Mutating a minibinder against a MazG-like protein

The binder covers a mostly helical stretch of its target, with a loop at either end. The target is an NTP pyrophosphohydrolase MazG-like domain-containing protein from Virgisporangium, and the binder is an 81-residue miniprotein that meets it with two helices.

Target sequence: MSETEGAIRTIAERVRTRHADDRTCLDTQILCLAEEVGEAIQAYRRATGRARQPATWESVAEELADIVIVTRVTAELAGIDLDTAIKRKLAAIEARGGV

Starting binder: NGRRATDEEVTKLFASILKDVKKGLKKVLDLLTYIIENEGKMSDKEFKKKVSKTDDLYDEYQEIVARGKDQLIAARNPDAQ

Structure prediction before any mutation:
């Protein structure tokens, strides 16, 4: 197991223990994903001069990383094999000749 | 402390939260889309006003999401606040 996979499982376990049941845990994780999408949009607005305050492209990279982390934690909590799902999607995209 | 929400109550709460989240994000994206489509046509003053309004809508969106998370946790875990 990679260091990153181990860190994701550790975060997922901490998240699981904060919730009374799996239902609210997963519902809350979907809201965490919505939150990170918002943060990425705001960081992009700042980096492109479309917000009150500026930011660097480093801020955009950080928010994109947060989306990936929340996604992987959510998949762990839901029992989803995310790597297999990604591989299947990439094969489908390649088969249609699309990007 | 308080009464623990039933499964049905949590379902209705989450659906209500998701509706508000969807509306809030749509407001942000609609105004941002308008800005992108018109940024070469607006005065600097109008542009700054529109981007500032978009920041206000973004703050509203994040408040909806943050409050929704707190509501879900509290609904099934009233003593953990």
């Amino acid at each position: 197991m990679s260091e990153t996979e181990g860190a994701i499982r550790t975060i997922a376990e901490r998240v699981r223990t904060r919730h009374a049941d799996d239902r609210t845990c997963l519902d809350t994780q979907i809201l965490c994903l919505a939150e990170e999408v918002g943060e990425a949009i705001q960081a992009y607005r700042r980096a492109t001069g479309r917000a009150r305050q500026p930011a660097t492209w480093e801020s955009v990279a950080e928010e994109l990383a947060d989306i990936v982390i929340v996604t992987r934690v959510t998949a762990e909590l839901a029992g989803i094999d995310l790597d297999t799902a990604i591989k299947r999607k990439l094969a489908a995209i390649e088969a249609r000749g699309g990007v | 402390n308080g009464r623990r929400a039933t499964d049905e109550e949590v379902t209705k709460l989450f659906a209500s939260i998701l509706k508000d989240v969807k509306k809030g994000l749509k407001k942000v994206l609609d105004l941002l889309t308008y800005i992108i489509e018109n940024e070469g046509k607006m005065s600097d003053k109008e542009f700054k006003k529109k981007v500032s309004k978009t920041d206000d809508l973004y703050d509203e969106y994040q408040e909806i999401v943050a409050r929704g998370k707190d509501q879900l946790i509290a609904a099934r875990n009233p003593d953990a606040q």

Every structure and binding effect here, however believable, is computed and has not been measured. Each variant is built on the running best, initially the starting binder, and compared with it. Residues belong to the binder unless marked as the target's.

F14Y/D55Q changes both helices. F14 lies against target D27, I30 and L31, while D55 hydrogen-bonds to target Q42, pairs with target R45 and contacts target A51 and R52. Is this variant a stronger or weaker binder than the start? Far weaker, by prediction. No reliable bound arrangement emerges, so there are no new contacts to explain the loss.

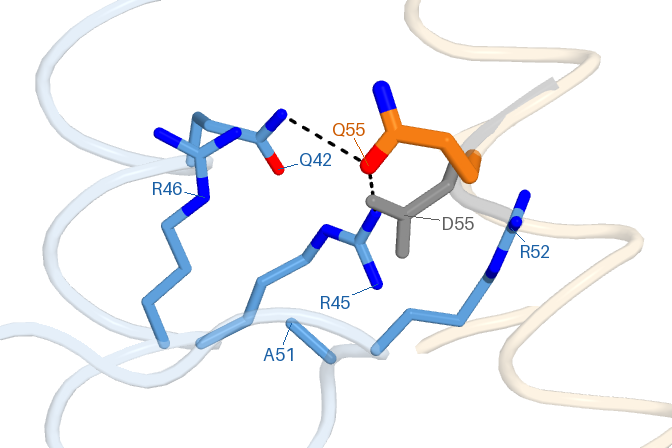
D55Q near target Q42, R45 and R52, with the old side chain gray, the new one orange and target residues blue. Only one of the repeated predictions is pictured each time, with dashes for its possible hydrogen bonds; the text follows the consensus of the predictions, so the two can differ.

Y58, in the second helix, rests on target G38 and Q42. Should we expect Y58I to leave binding intact, or change it? Change it for the better, the prediction says, and Y58I is carried forward. I58 touches target Q42 and R45, and Y61 now settles against target A34 and G38. The smaller side chain may let its neighbour sit closer.

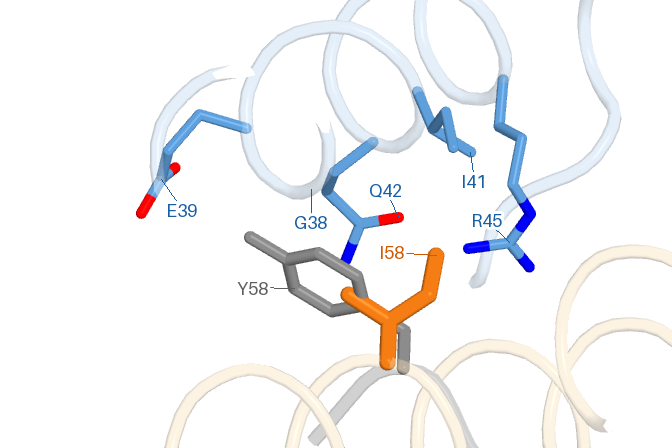
Y58I beside target G38, Q42 and R45.

I36L/F47L replaces I36, which leans on target R50 from the first helix, and F47, which grazes target G49 from the second. Is it worth pursuing? No, it is predicted to bind far worse. Neither leucine stays in touch with the target, and E39 loses its salt bridge to target R50. Side-chain shape seems to matter here even when hydrophobic character is kept.

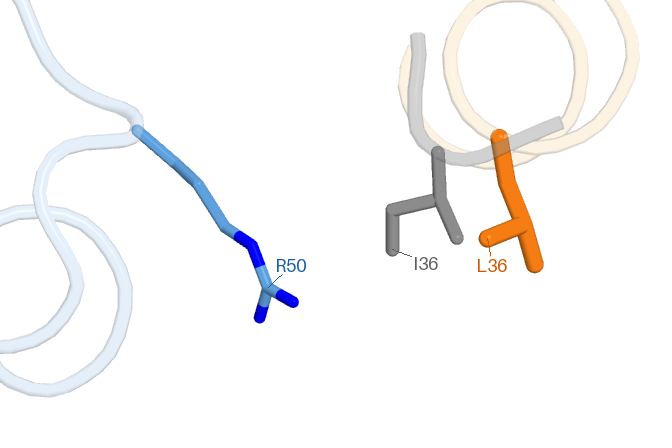
I36L beside target R50.

In the second helix, G68 just brushes target L31, and L72 lies on target D27 and L31. Is G68M/L72H stronger or weaker than the running best? Much weaker, as modelled. The binder cannot be placed reliably, so the cause is uncertain. Methionine might crowd a space that glycine leaves open, or histidine might be too polar to replace leucine.

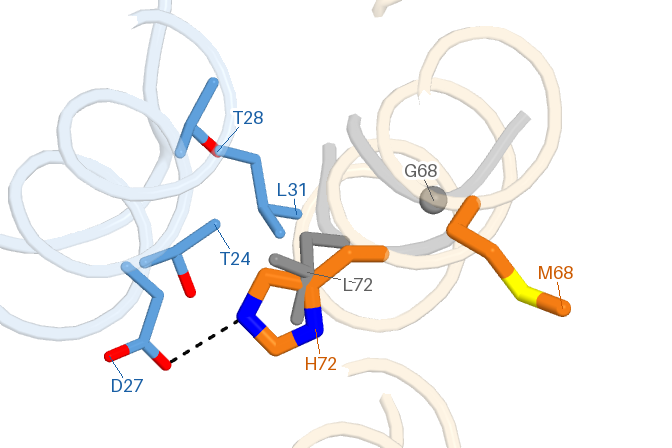
G68M and L72H near target D27, T28 and L31.

E39S removes the acid in the binder's loop that pairs with target R50. Does it leave binding intact, or change it? The prediction is a large change for the worse. S39 makes no lasting target contact, I36 comes away from target R50 and V10 from target T24, although S52 and D55 gain contacts. An acidic partner probably helps hold that arginine against the binder.

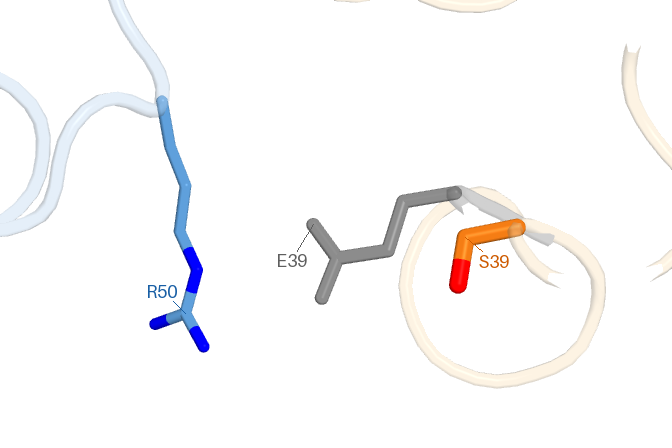
E39S beside target R50.

T54A/R76K alters two distant parts of the second helix. T54 sits against target R45, while R76 pairs with target D21 and touches target T24. Is this variant worth pursuing for binding? No, its computed binding is far worse. With no dependable model of the complex, the loss cannot be traced to either mutation.

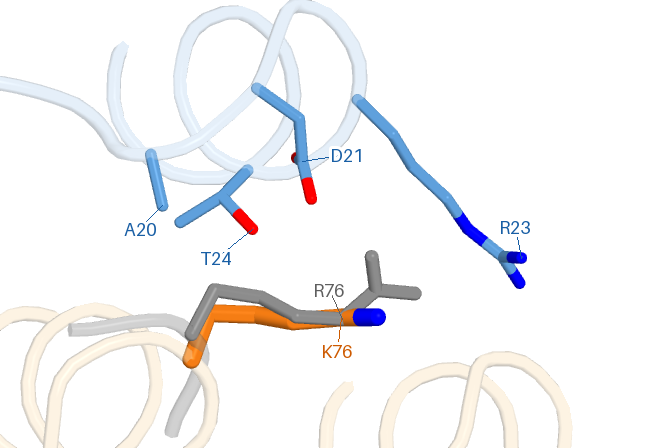
R76K near target D21 and T24.

L29Y/T54W puts an aromatic ring in each helix, where L29 skims target I41 and T54 meets target R45. Does it make a stronger or weaker binder? A far weaker one is predicted, again without a trustworthy bound structure. The rings may be too bulky, but there are no contacts to confirm it.

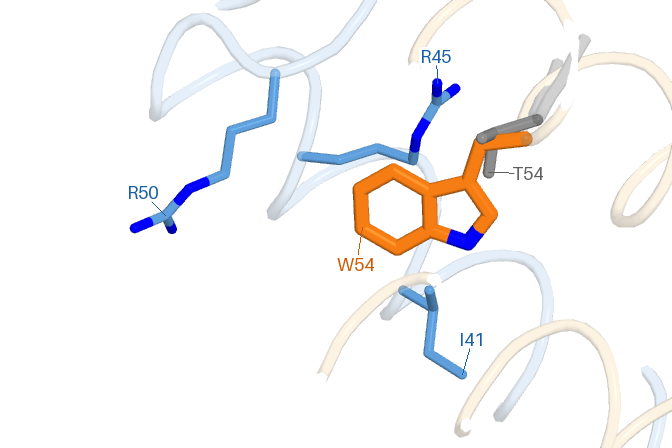
T54W near target I41, R45 and R50.

In the second helix, D55 engages target Q42, R45 and R52, and I73 rests on target H19. Should D55E/I73E preserve binding, or change it? Change it, and much for the worse in the prediction. E73 hydrogen-bonds to target H19, and E55 keeps target Q42 and R45 but lets go of target R52. S52 and D56 also lose bonds to that arginine, so the longer acid may unsettle a closely fitted network.

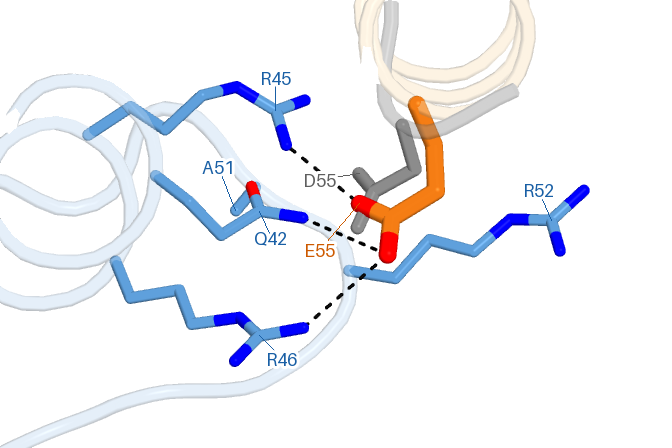
D55E among target Q42, R45 and R52.

Q62, midway along the second helix, now only grazes target G38 and E39. Is Q62R worth pursuing? No, it is expected to bind worse. R62 forms a salt bridge with target E39, and D7 gains one with target R23. However, R62 also comes close to the positive charge of target R46, and that repulsion may outweigh the gains.

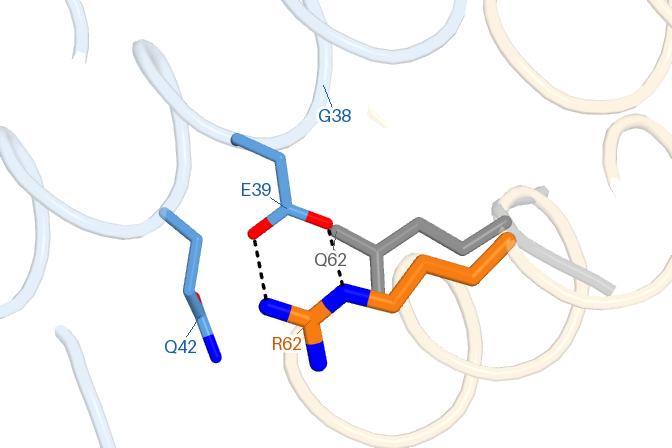
Q62R near target G38, E39 and Q42.

I17L/V51Q changes I17, on target L31 from the first helix, and V51, against target R50 and A51 from the second. Is the variant stronger or weaker than the running best? Far weaker, as computed. L17 hardly reaches target L31. Q51 keeps the backbone hydrogen bond to target R45 but leaves target A51, and both I36 and E39 lose target R50. Poorer hydrophobic fit at either site could be responsible.

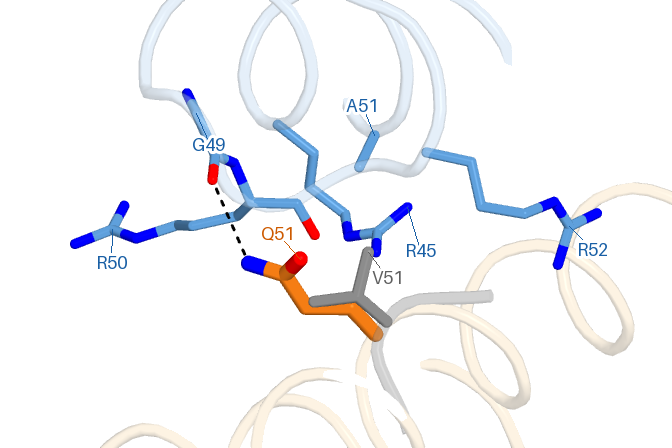
V51Q near target R45, R50 and A51.

L32 in the first helix lies along target R45, and S52 in the second hydrogen-bonds to target R52. Would L32D/S52D leave binding as it is, or change it? It is predicted to improve binding greatly, and both mutations join Y58I in the running best. D32 forms salt bridges with target R45 and R50, while E39 gives up its own to target R50. D52 and D55 both pair with target R52. The added negative charge probably suits this arginine cluster, though neither mutation can be credited alone.

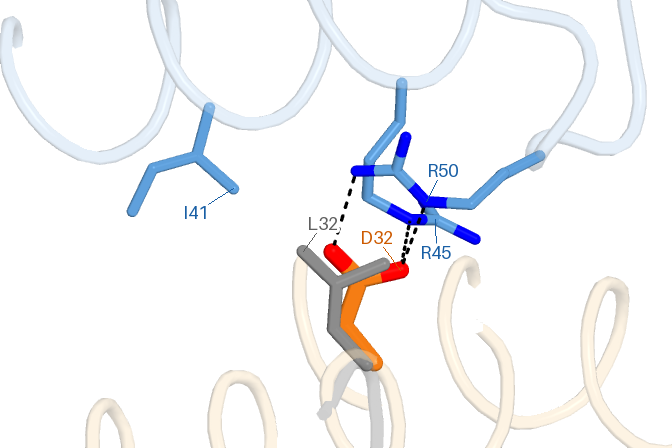
L32D near target I41, R45 and R50.

I36E/G68K adds a charge to each helix, where I36 leans on target R50 and G68 lightly meets target L31. Is it worth taking further? No, modelled binding is far worse. K68 scarcely contacts the target. E36 pairs with target R50, but D32 loses that partner and no longer lies snugly on target R45, suggesting that the two acids compete.

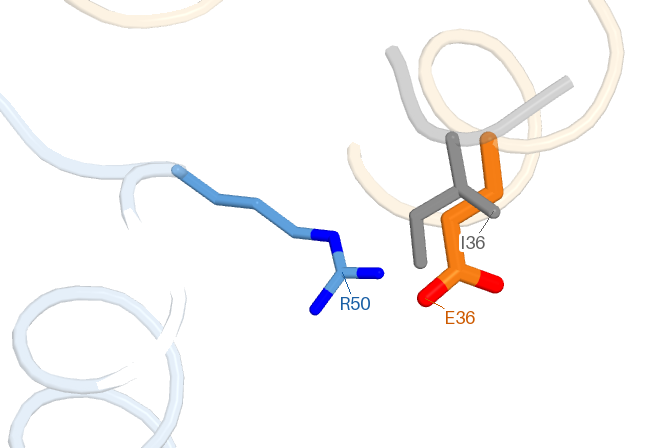
I36E beside target R50.

V10, early in the first helix, touches target R23, and T54 in the second still sits on target R45. Is V10T/T54L a stronger or weaker binder? Much weaker, by prediction. T10 holds no lasting contact. L54 stays against target R45, but D32 loses both its salt bridges, so the larger side chain may disturb the arginines' arrangement.

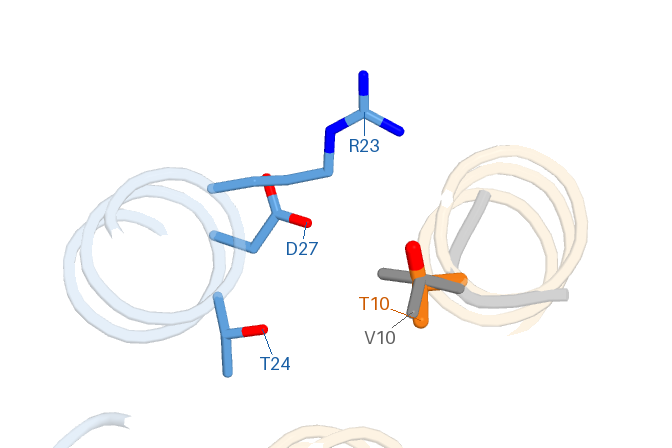
V10T near target R23, T24 and D27.

D55Q/Q62K changes two polar residues of the second helix. D55 bonds with target Q42, R45 and R52, and Q62 now hydrogen-bonds to target E39 and the backbone of target E35. Should binding stay intact, or change? It is computed to become far worse. K62 pairs with target E39, but Q55 retains only its bond to target Q42. Losing the salt bridges of D55 is a likely cause, consistent with the earlier D55Q variant, though neither isolates it.

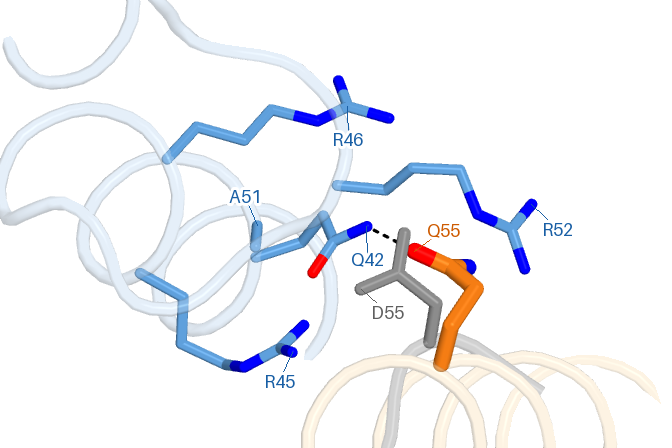
D55Q among target Q42, R45 and R52.

Q62R returns on the present running best, replacing the glutamine that bonds to target E35 and E39. Is it worth pursuing here? Not for binding, which is predicted to be about unchanged, so Q62 stays. R62 again pairs with target E39 while lying near target R46. Attraction and repulsion may roughly cancel, though the contacts do not explain why it fared worse before.

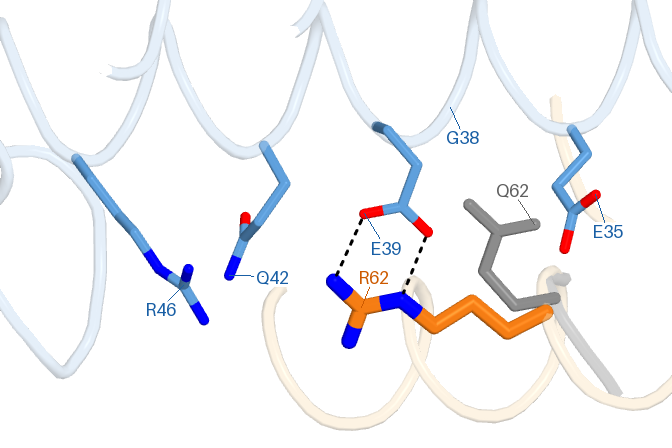
Q62R near target E35, E39 and R46.

D32Q/D52E replaces an aspartate in each helix: D32 pairs with target R45 and R50, and D52 with target R52. Is this variant stronger or weaker than the running best? Weaker, as modelled. Q32 hydrogen-bonds to target R45, and E52 merely rests against target R52. E39 regains target R50, which probably makes up only part of the lost charge pairing.

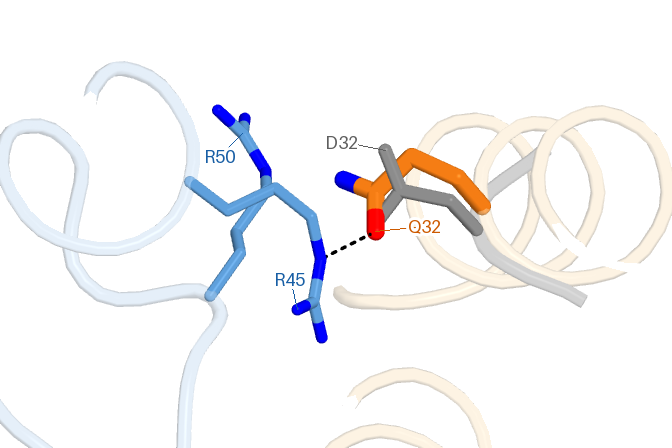
D32Q beside target R45 and R50.

V10M/V65I enlarges two valines, V10 against target R23 from the first helix and V65 against target L31 and E35 from the second. Should we expect binding to hold steady, or change? To change for the better, according to the prediction, and both mutations are kept. M10 only brushes target T24, while I65 keeps the valine's contacts and adds target A34. Fuller packing at position 65 is a plausible reason, but neither mutation is tested alone.

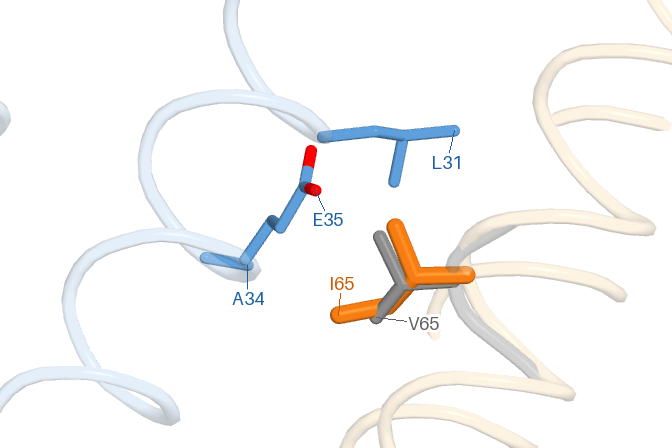
V65I against target L31, A34 and E35.

The best design overall is V10M/L32D/S52D/Y58I/V65I. It is predicted to bind far better than the start, and its interface is modelled with confidence.

Final binder: NGRRATDEEMTKLFASILKDVKKGLKKVLDLDTYIIENEGKMSDKEFKKKVDKTDDLIDEYQEIIARGKDQLIAARNPDAQ

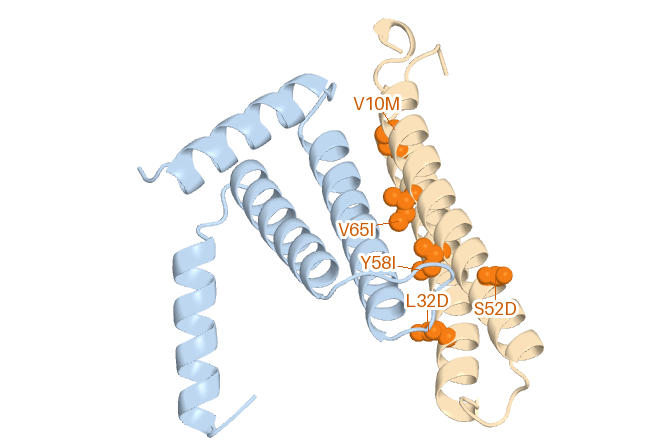
The final complex, with the target pale blue, the binder pale orange and the side chains that differ from the start as orange spheres.

The predictions favor a binder that meets target R45, R50 and R52 with short acidic side chains, namely aspartates at 32, 52, 55 and 56. Around these they favor compact, branched residues, I36, V51 and T54, that lie against the arginines. Along the target's helix they favor hydrophobic packing: F14, I17 and I65 on target L31, Y61 on target A34 and G38, and isoleucine rather than tyrosine at 58. Polar contacts complete the modelled interface, with Q62 bonding to target E35 and E39, K69 pairing with target E35, and R76 with target D21.

The predictions argue against leaving target R50 without an acidic partner, and they show no benefit from a positive charge at 62, near target R46. They also disfavor variants that neutralize or lengthen the aspartates at 32, 52 or 55, resize T54, replace I36 or put a long side chain at 68, although these warnings all come from paired mutations. A new salt bridge is not enough by itself, and the favored designs add one while keeping the nearby packing in place.